The surface this binder covers on the gamma subunit of bacterial dissimilatory sulfite reductase is built from helices and loops. One part is rich in aromatic side chains and histidines, while the other sets acidic residues beside a hydrophobic patch.

Target sequence: MAVIEYEGATIELDDDGYLADMNTWNDTVANALAEREGLSPLTYDQLDILMFMRQFYQKHSFFPIVHAVCKNVRQPGDCVSDEFMDPVTAWKIAGLPKPDDEVIAYLKR

Starting minibinder, 67 residues: SEEEREERNEKALIELISKMHEEGKDDKKGKLAVLEAQAKYNKTGNAAVALAFAKKKREEYLAAKAQ

The predicted pose of the binder on its target:
């Protein structure tokens, strides 16, 4: 368990660097996580992607379908990779629970 | 309209993938089937094509699991 400070907020991370409690996520937390990944400050388009990924996971309980995410936020191409380098990075910044190792291995290929 | 058809197919695809997830969440091959179905949609951008592909992957997974 690690703790970081960002713009007056105290943020708890697990041992793998994922947000400890997904219910504590907000724009400030998102920017703190993004800074750790080299992507801060987050753009409005990036925040839209993250919010839809969270909504998808909260509704369906599996890793978001990237094409559905991009279509919903009306962004072209593979917007997740374009805006966040890869889907796992976007997921981590979205403050969602660490995916299964098999899922991570597939998505990083 | 074509948009309405695509939206219906996308809904059906998401529902099928959700079912595949529940069926295979404790099995590496089941997790892979879900990821492959998602990848098909990500690659083609075509919900009807991805839906047909996902149905095939689900049938293959269930047949293999029954053996």
């Amino acid at each position: 368990m690690a703790v970081i400070e960002y713009e007056g907020a105290t943020i708890e991370l697990d041992d793998d660097g994922y947000l400890a409690d997904m219910n504590t996520w907000n724009d400030t937390v998102a920017n703190a996580l993004a800074e750790r990944e080299g992507l801060s400050p987050l753009t409005y388009d990036q925040l839209d992607i993250l919010m839809f990924m969270r909504q998808f996971y909260q509704k369906h309980s599996f890793f978001p379908i990237v094409h559905a995410v991009c279509k919903n936020v009306r962004q072209p191409g593979d917007c997740v990779s374009d805006e966040f380098m890869d889907p796992v990075t976007a997921w981590k910044i979205a403050g969602l629970p660490k995916p299964d190792d098999e899922v991570i291995a597939y998505l990083k290929r | 309209s074509e948009e309405e058809r695509e939206e219906r197919n996308e809904k059906a695809l998401i529902e099928l993938i959700s079912k595949m997830h529940e069926e295979g969440k404790d099995d590496k091959k089941g997790k892979l089937a879900v990821l492959e179905a998602q990848a098909k949609y990500n690659k083609t951008g075509n919900a009807a094509v991805a839906l047909a592909f996902a149905k095939k992957k689900r049938e293959e997974y269930l047949a293999a699991k029954a053996q």

Binder helix 1 meets target H60, F62 and K71, and helix 2 reaches from target D100 and E102 across Y106 to I65 and H67. All structures and outcomes here are computed, and none has been checked by experiment. Each round mutates the parent, the best design so far, and its mutations are kept only where stated.

Round 1. What does H21N/E22K/K31R/N42D do to the starting binder?

Result: Predicted affinity falls. Binder K31 forms salt bridges with target D100 and E102, whereas arginine keeps only D100. N42D trades a hydrogen bond to the target's V66 backbone for one to Y106, plausibly because aspartate lacks the amide donor. H21N adds a bond to the target's S61 backbone, and position 22 makes no lasting contact. No single mutation can be blamed.

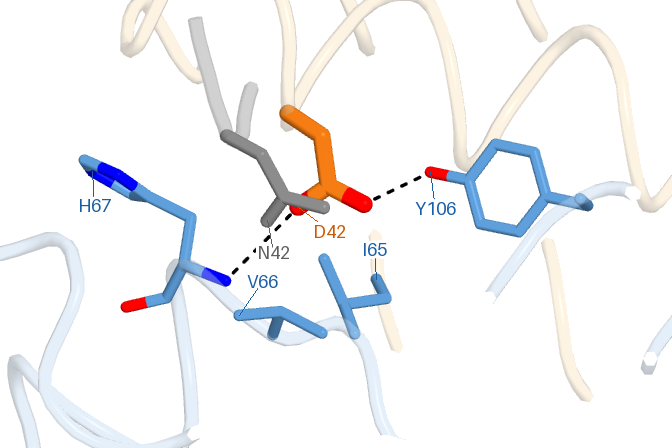
N42D near target V66, H67 and Y106, with the old side chain gray, the new one orange and target residues blue. Dashes in these pictures mark polar contacts in a single prediction; the text counts only contacts that most of the models share.

Round 2. How does helix 2 take E36P/Y41W?

Result: The variant is a far poorer predicted binder, with no reliable placement on the target. In the parent, Y41 rests against target I65 and H67, while E36 only grazes target Y106. Proline may disrupt the helix, or tryptophan may fit badly.

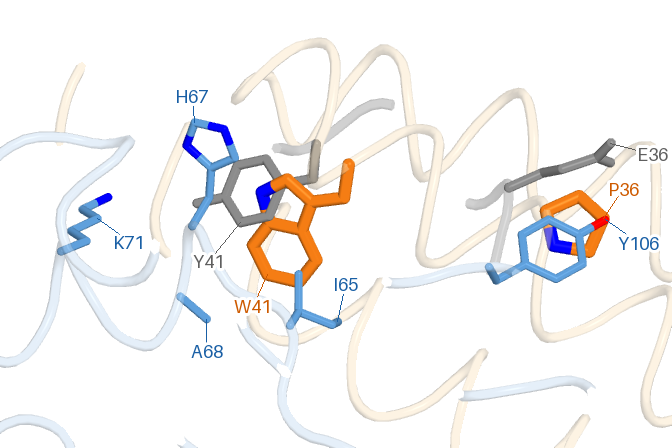
Y41W and E36P with target I65, H67 and Y106.

Round 3. What follows from E7R/E10Q/L32E/L35T?

Result: The calculation strongly disfavors it and settles on no clear complex. The parent's L32 and L35 cover target Y106, and its E10 pairs with target K71, while its E7 has no stable partner. Polar replacements for the leucines probably weaken the hydrophobic contact, and glutamine cannot form a salt bridge.

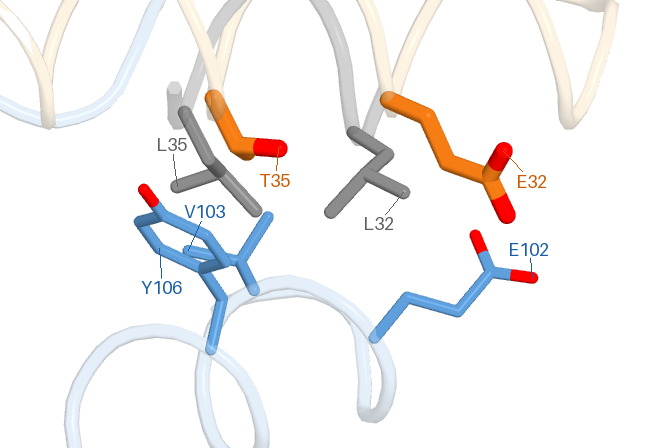
L35T and L32E beside target V103 and Y106.

Round 4. Does Q38M, in helix 2, make a difference?

Result: Predicted affinity is about the same. The binder's glutamine hydrogen-bonds to the backbone of target F63 and touches I65. Methionine gives up the bond but lies against both residues, so nonpolar contact may compensate.

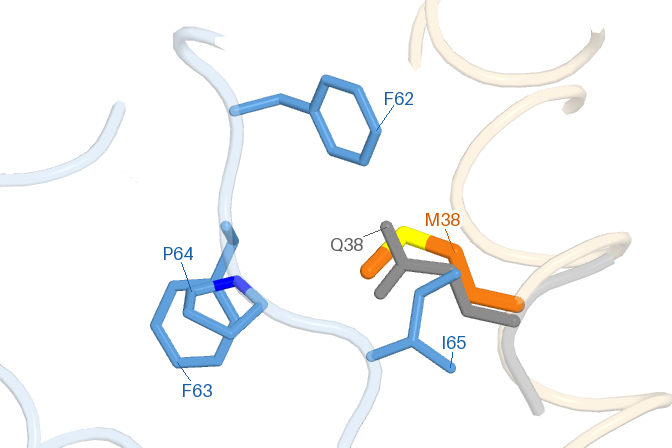
Q38M beside target F63 and I65.

Round 5. What about R5E/H21N/G45H/A64E?

Result: The calculation has no clear preference. H21N loosens contact with target F62, while G45H, in the loop after helix 2, builds contact with target H67. These effects may cancel. Binder positions 5 and 64 stay out of the interface.

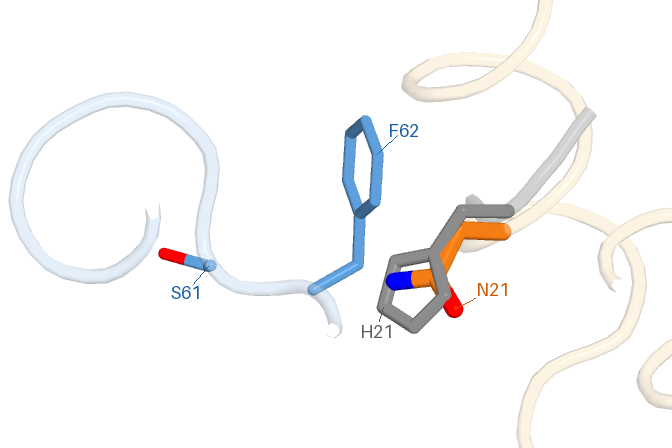
H21N next to target S61 and F62.

Round 6. How does the loop mutation G45K fare?

Result: It gives a better predicted binder. Glycine, having no side chain, scarcely reaches target H67. Lysine lies against that histidine, which probably extends the interface. G45K joins the parent.

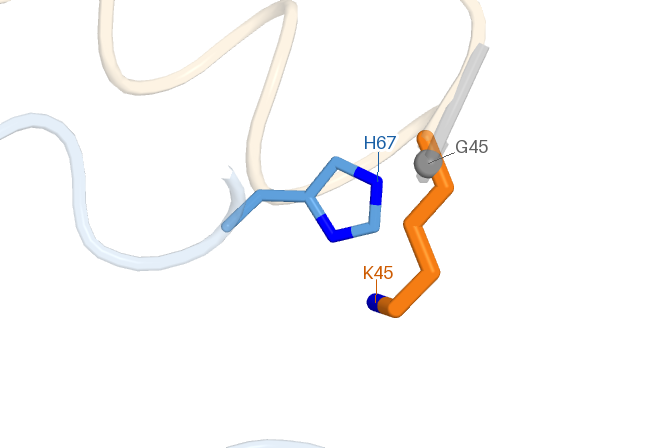
G45K beside target H67.

Round 7. Where does L32W/L35E/A39Y/K45L lead?

Result: Predicted affinity falls sharply. Each position keeps its target partners, and binder W32 also reaches target R109, so lost contacts do not explain the drop. One possibility is that L35E presses a charge against hydrophobic target V103 and Y106.

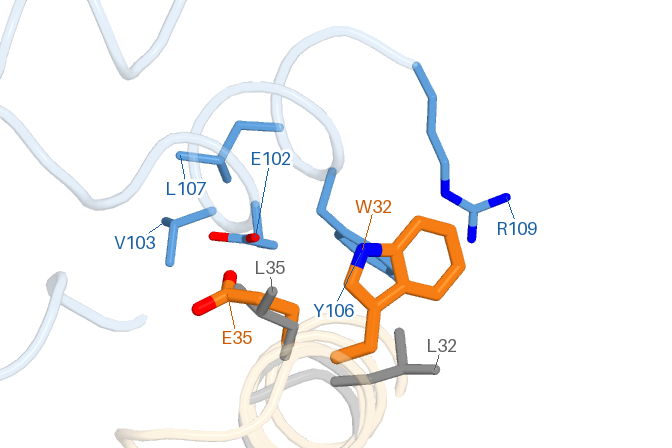
L35E and L32W among target V103, Y106 and R109.

Round 8. What is the effect of K31R/Y41Q?

Result: The pair is heavily disfavored, and its position on the target is uncertain. It alters both the lysine that bridges to target D100 and E102 and the ring that covers target I65 and H67. Glutamine offers less surface than tyrosine, though either mutation could be responsible.

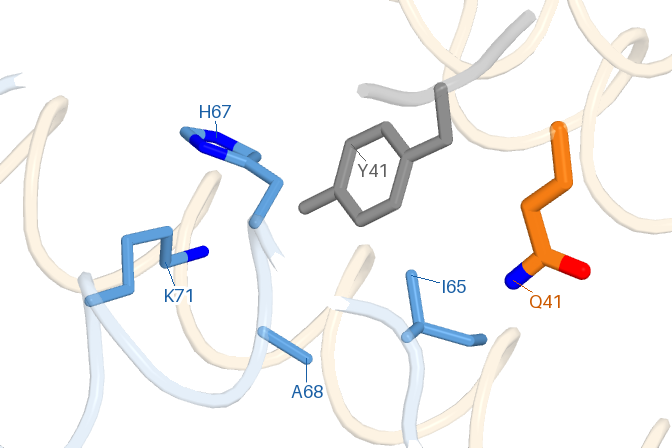
Y41Q overlaid on the parent's pose, with target I65, H67 and K71.

Round 9. How does the binder respond to E7Y/I14D/S18W/K45T?

Result: It becomes a much poorer predicted binder, without a dependable bound structure. In the parent, I14 nestles against target F56 and H60, S18 against F62 and K45 against H67, while E7 skims target K71. Aspartate would put a charge among aromatic rings, and tryptophan may crowd target F62.

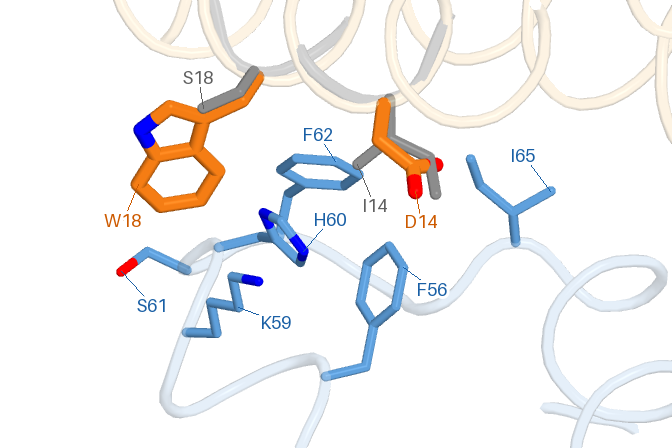
I14D and S18W overlaid on the parent's pose, with target F56, H60 and F62.

Round 10. What happens with N9L/K29L/K45G/V49E?

Result: The calculation disfavors it. Binder positions 9, 29 and 49 have no lasting target contact before or after. K45G gives up most of the contact with target H67 and undoes round 6, making it the likeliest cause.

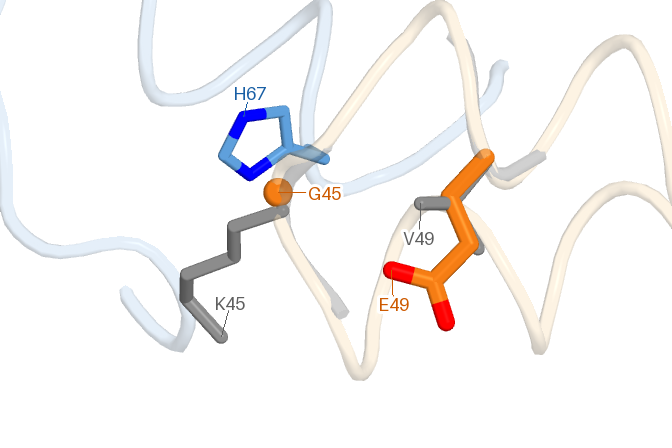
K45G and V49E, shown with target H67.

Round 11. And K45M alone?

Result: Predicted affinity drops. Methionine still lies against target H67, so touching that ring is evidently not enough. Lysine's charged tip may matter, although the contacts do not show how.

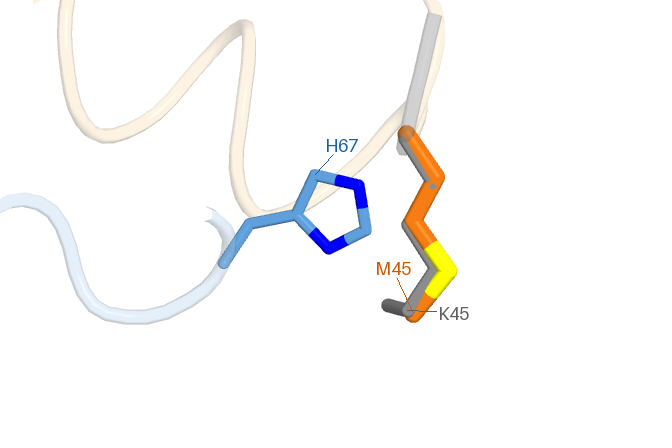
K45M beside target H67.

Round 12. What does the charge reversal E36K do?

Result: Predicted binding is essentially unchanged. Both side chains only brush target Y106 from helix 2, suggesting that charge matters little at this edge.

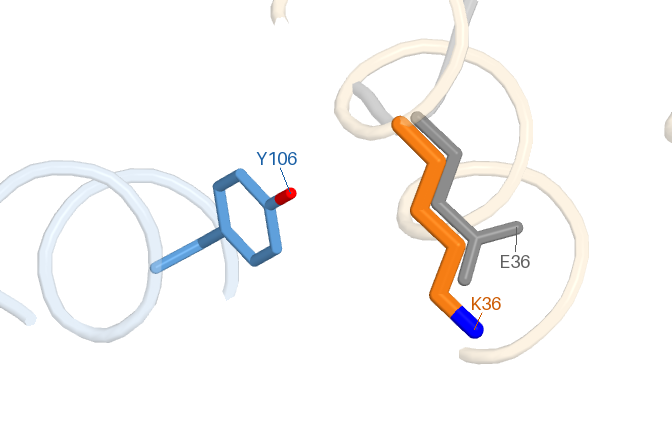
E36K near target Y106.

Round 13. How does Q38H/A39M/N42I/K45S compare with the parent?

Result: It is a far poorer predicted binder that cannot be placed with confidence. The parent's Q38 bonds to the target backbone at F63, and its N42 at V66 and H67. Isoleucine's side chain cannot make such bonds. The set also adds bulk against target Y106 and shortens the side chain meeting H67, so the cause may be shared.

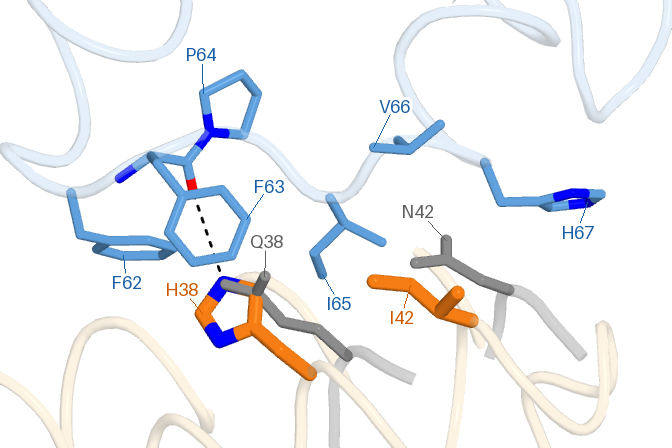
Q38H and N42I along target F63, V66 and H67.

Round 14. What comes of E10Q by itself, in helix 1?

Result: It is disfavored by the calculation. The salt bridge to target K71 gives way to faint contact with A68 and K71. Glutamine is close to glutamate in shape, which points to the charge as the useful feature.

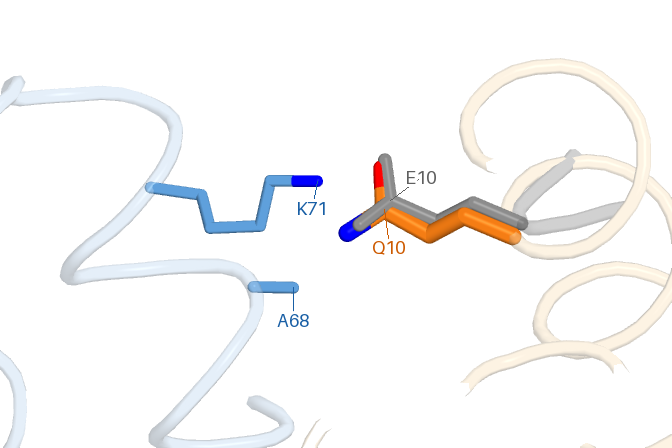
E10Q near target A68 and K71.

Round 15. And E10F at the same position?

Result: Predicted affinity falls steeply. Phenylalanine settles against target A68, and binder H21 gains contact with target S61, but the salt bridge to K71 is gone. A bulky nonpolar ring seems to suit this spot even less than a neutral amide.

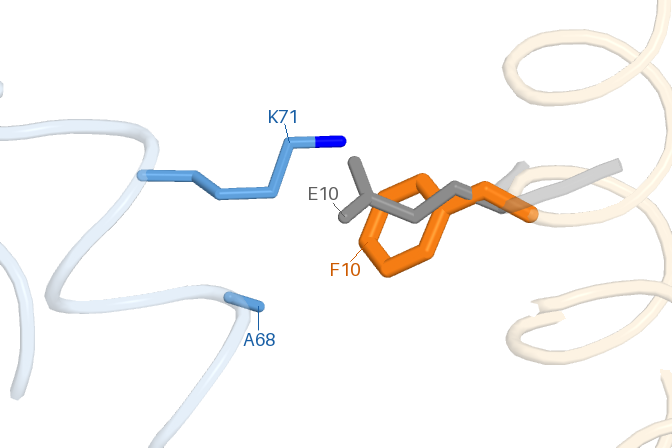
E10F near target A68 and K71.

Round 16. What does Q38K/K40E bring to helix 2?

Result: The calculation favors it. Binder K38 keeps the bond to the target's F63 backbone and the contact with I65, and also lies along F62. Binder position 40 has no stable target partner either way, and binder H21 loses a bond to the target's S61 backbone. The added F62 contact is a plausible cause, but neither mutation is tested alone. Both pass into the parent.

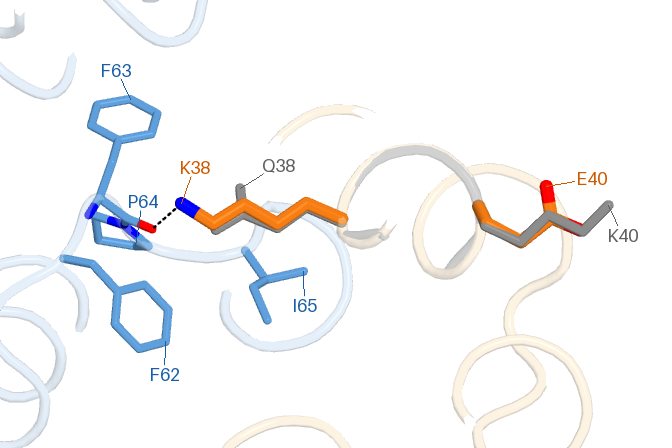
Q38K and K40E with target F62, F63 and I65.

Round 17. How does S18G/L32I/L35Y/V49E turn out?

Result: Predicted affinity rises. Where binder L35 covers target V103 and Y106, the larger tyrosine also reaches W91 and L107. L32I preserves contact with target Y106, S18G retreats from target F62, and position 49 remains outside the interface. Binder K31 gains contact with target D100, while binder E7 loses a salt bridge to target K71. Fuller coverage of the hydrophobic patch may explain the gain, though L35Y is not isolated. All four are carried forward.

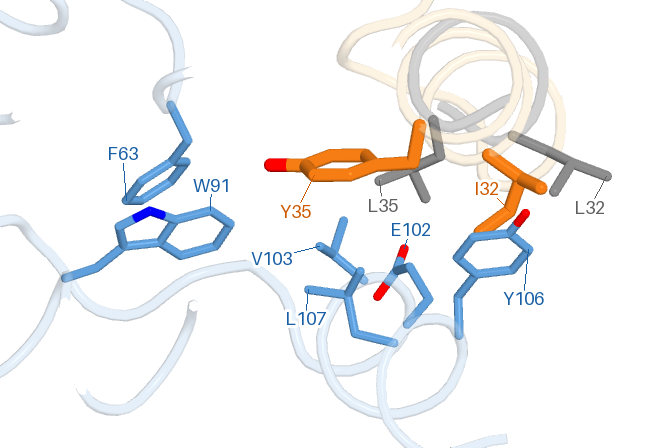
L35Y and L32I among target W91, V103, Y106 and L107.

Round 18. What does I14Y do in helix 1?

Result: The variant is a much poorer predicted binder, with no trustworthy docked arrangement. The parent's isoleucine fits against target F56 and H60, where a long, rigid tyrosine probably lacks room.

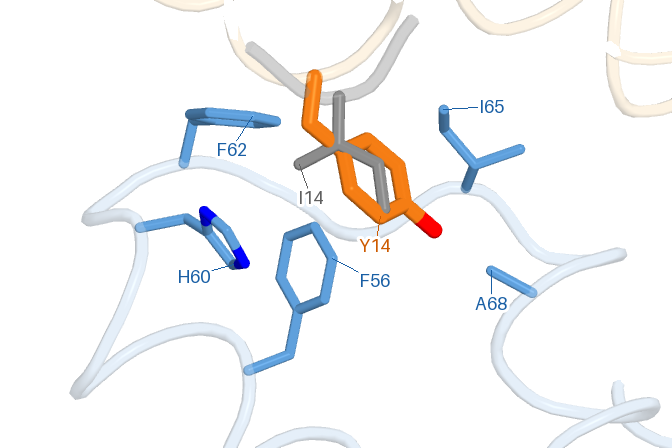
I14Y beside target F56, H60 and F62.

Round 19. What is the outcome of E10I/Y35I/E36D/K38L?

Result: The calculation strongly disfavors it and leaves the complex unresolved. The mutations remove the charge that pairs with target K71, the ring that reaches target W91 and L107, and the donor to the target's F63 backbone. E36D also shortens a side chain resting on target Y106. These losses probably add up.

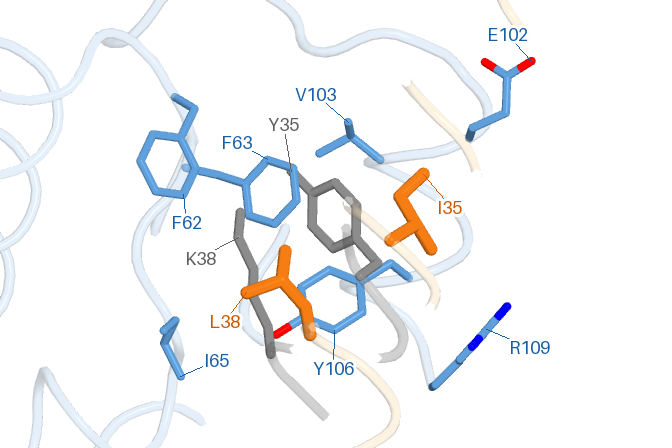
Y35I and K38L with target F62, F63, V103 and Y106.

The best design is the one from round 17. It carries S18G/L32I/L35Y/Q38K/K40E/G45K/V49E, has a confidently modelled interface, and is a far better predicted binder than the start.

Final sequence: SEEEREERNEKALIELIGKMHEEGKDDKKGKIAVYEAKAEYNKTKNAAEALAFAKKKREEYLAAKAQ

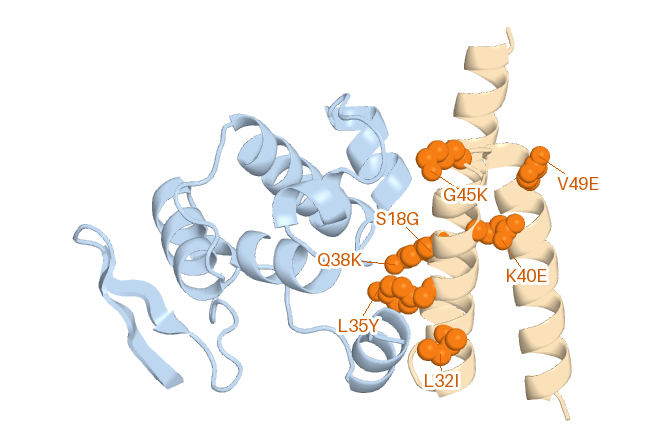
The final complex, with the target pale blue, the binder pale orange and side chains that differ from the start as orange spheres.

On binder helix 1, the predictions favor glutamate at 10 for target K71 and a compact hydrophobic residue at 14 for target F56 and H60, with binder I17 and H21 against target F62. On helix 2, they favor a combination: lysine at 31 for target D100 and E102, an aliphatic residue at 32 for Y106, and tyrosine at 35 across W91, V103, Y106 and L107. Binder K38 and N42 bond to the target backbone, while binder Y41 and K45 meet target H67. Lysine at 45 is the only gain shown by a single mutation.

The predictions argue against removing the charge at binder position 10, placing tyrosine at 14, or replacing lysine at 45. Less certainly, since these come in combinations, they disfavor acidic residues facing the hydrophobic patches, proline in helix 2, and substitutions of binder K31, Y41 or N42.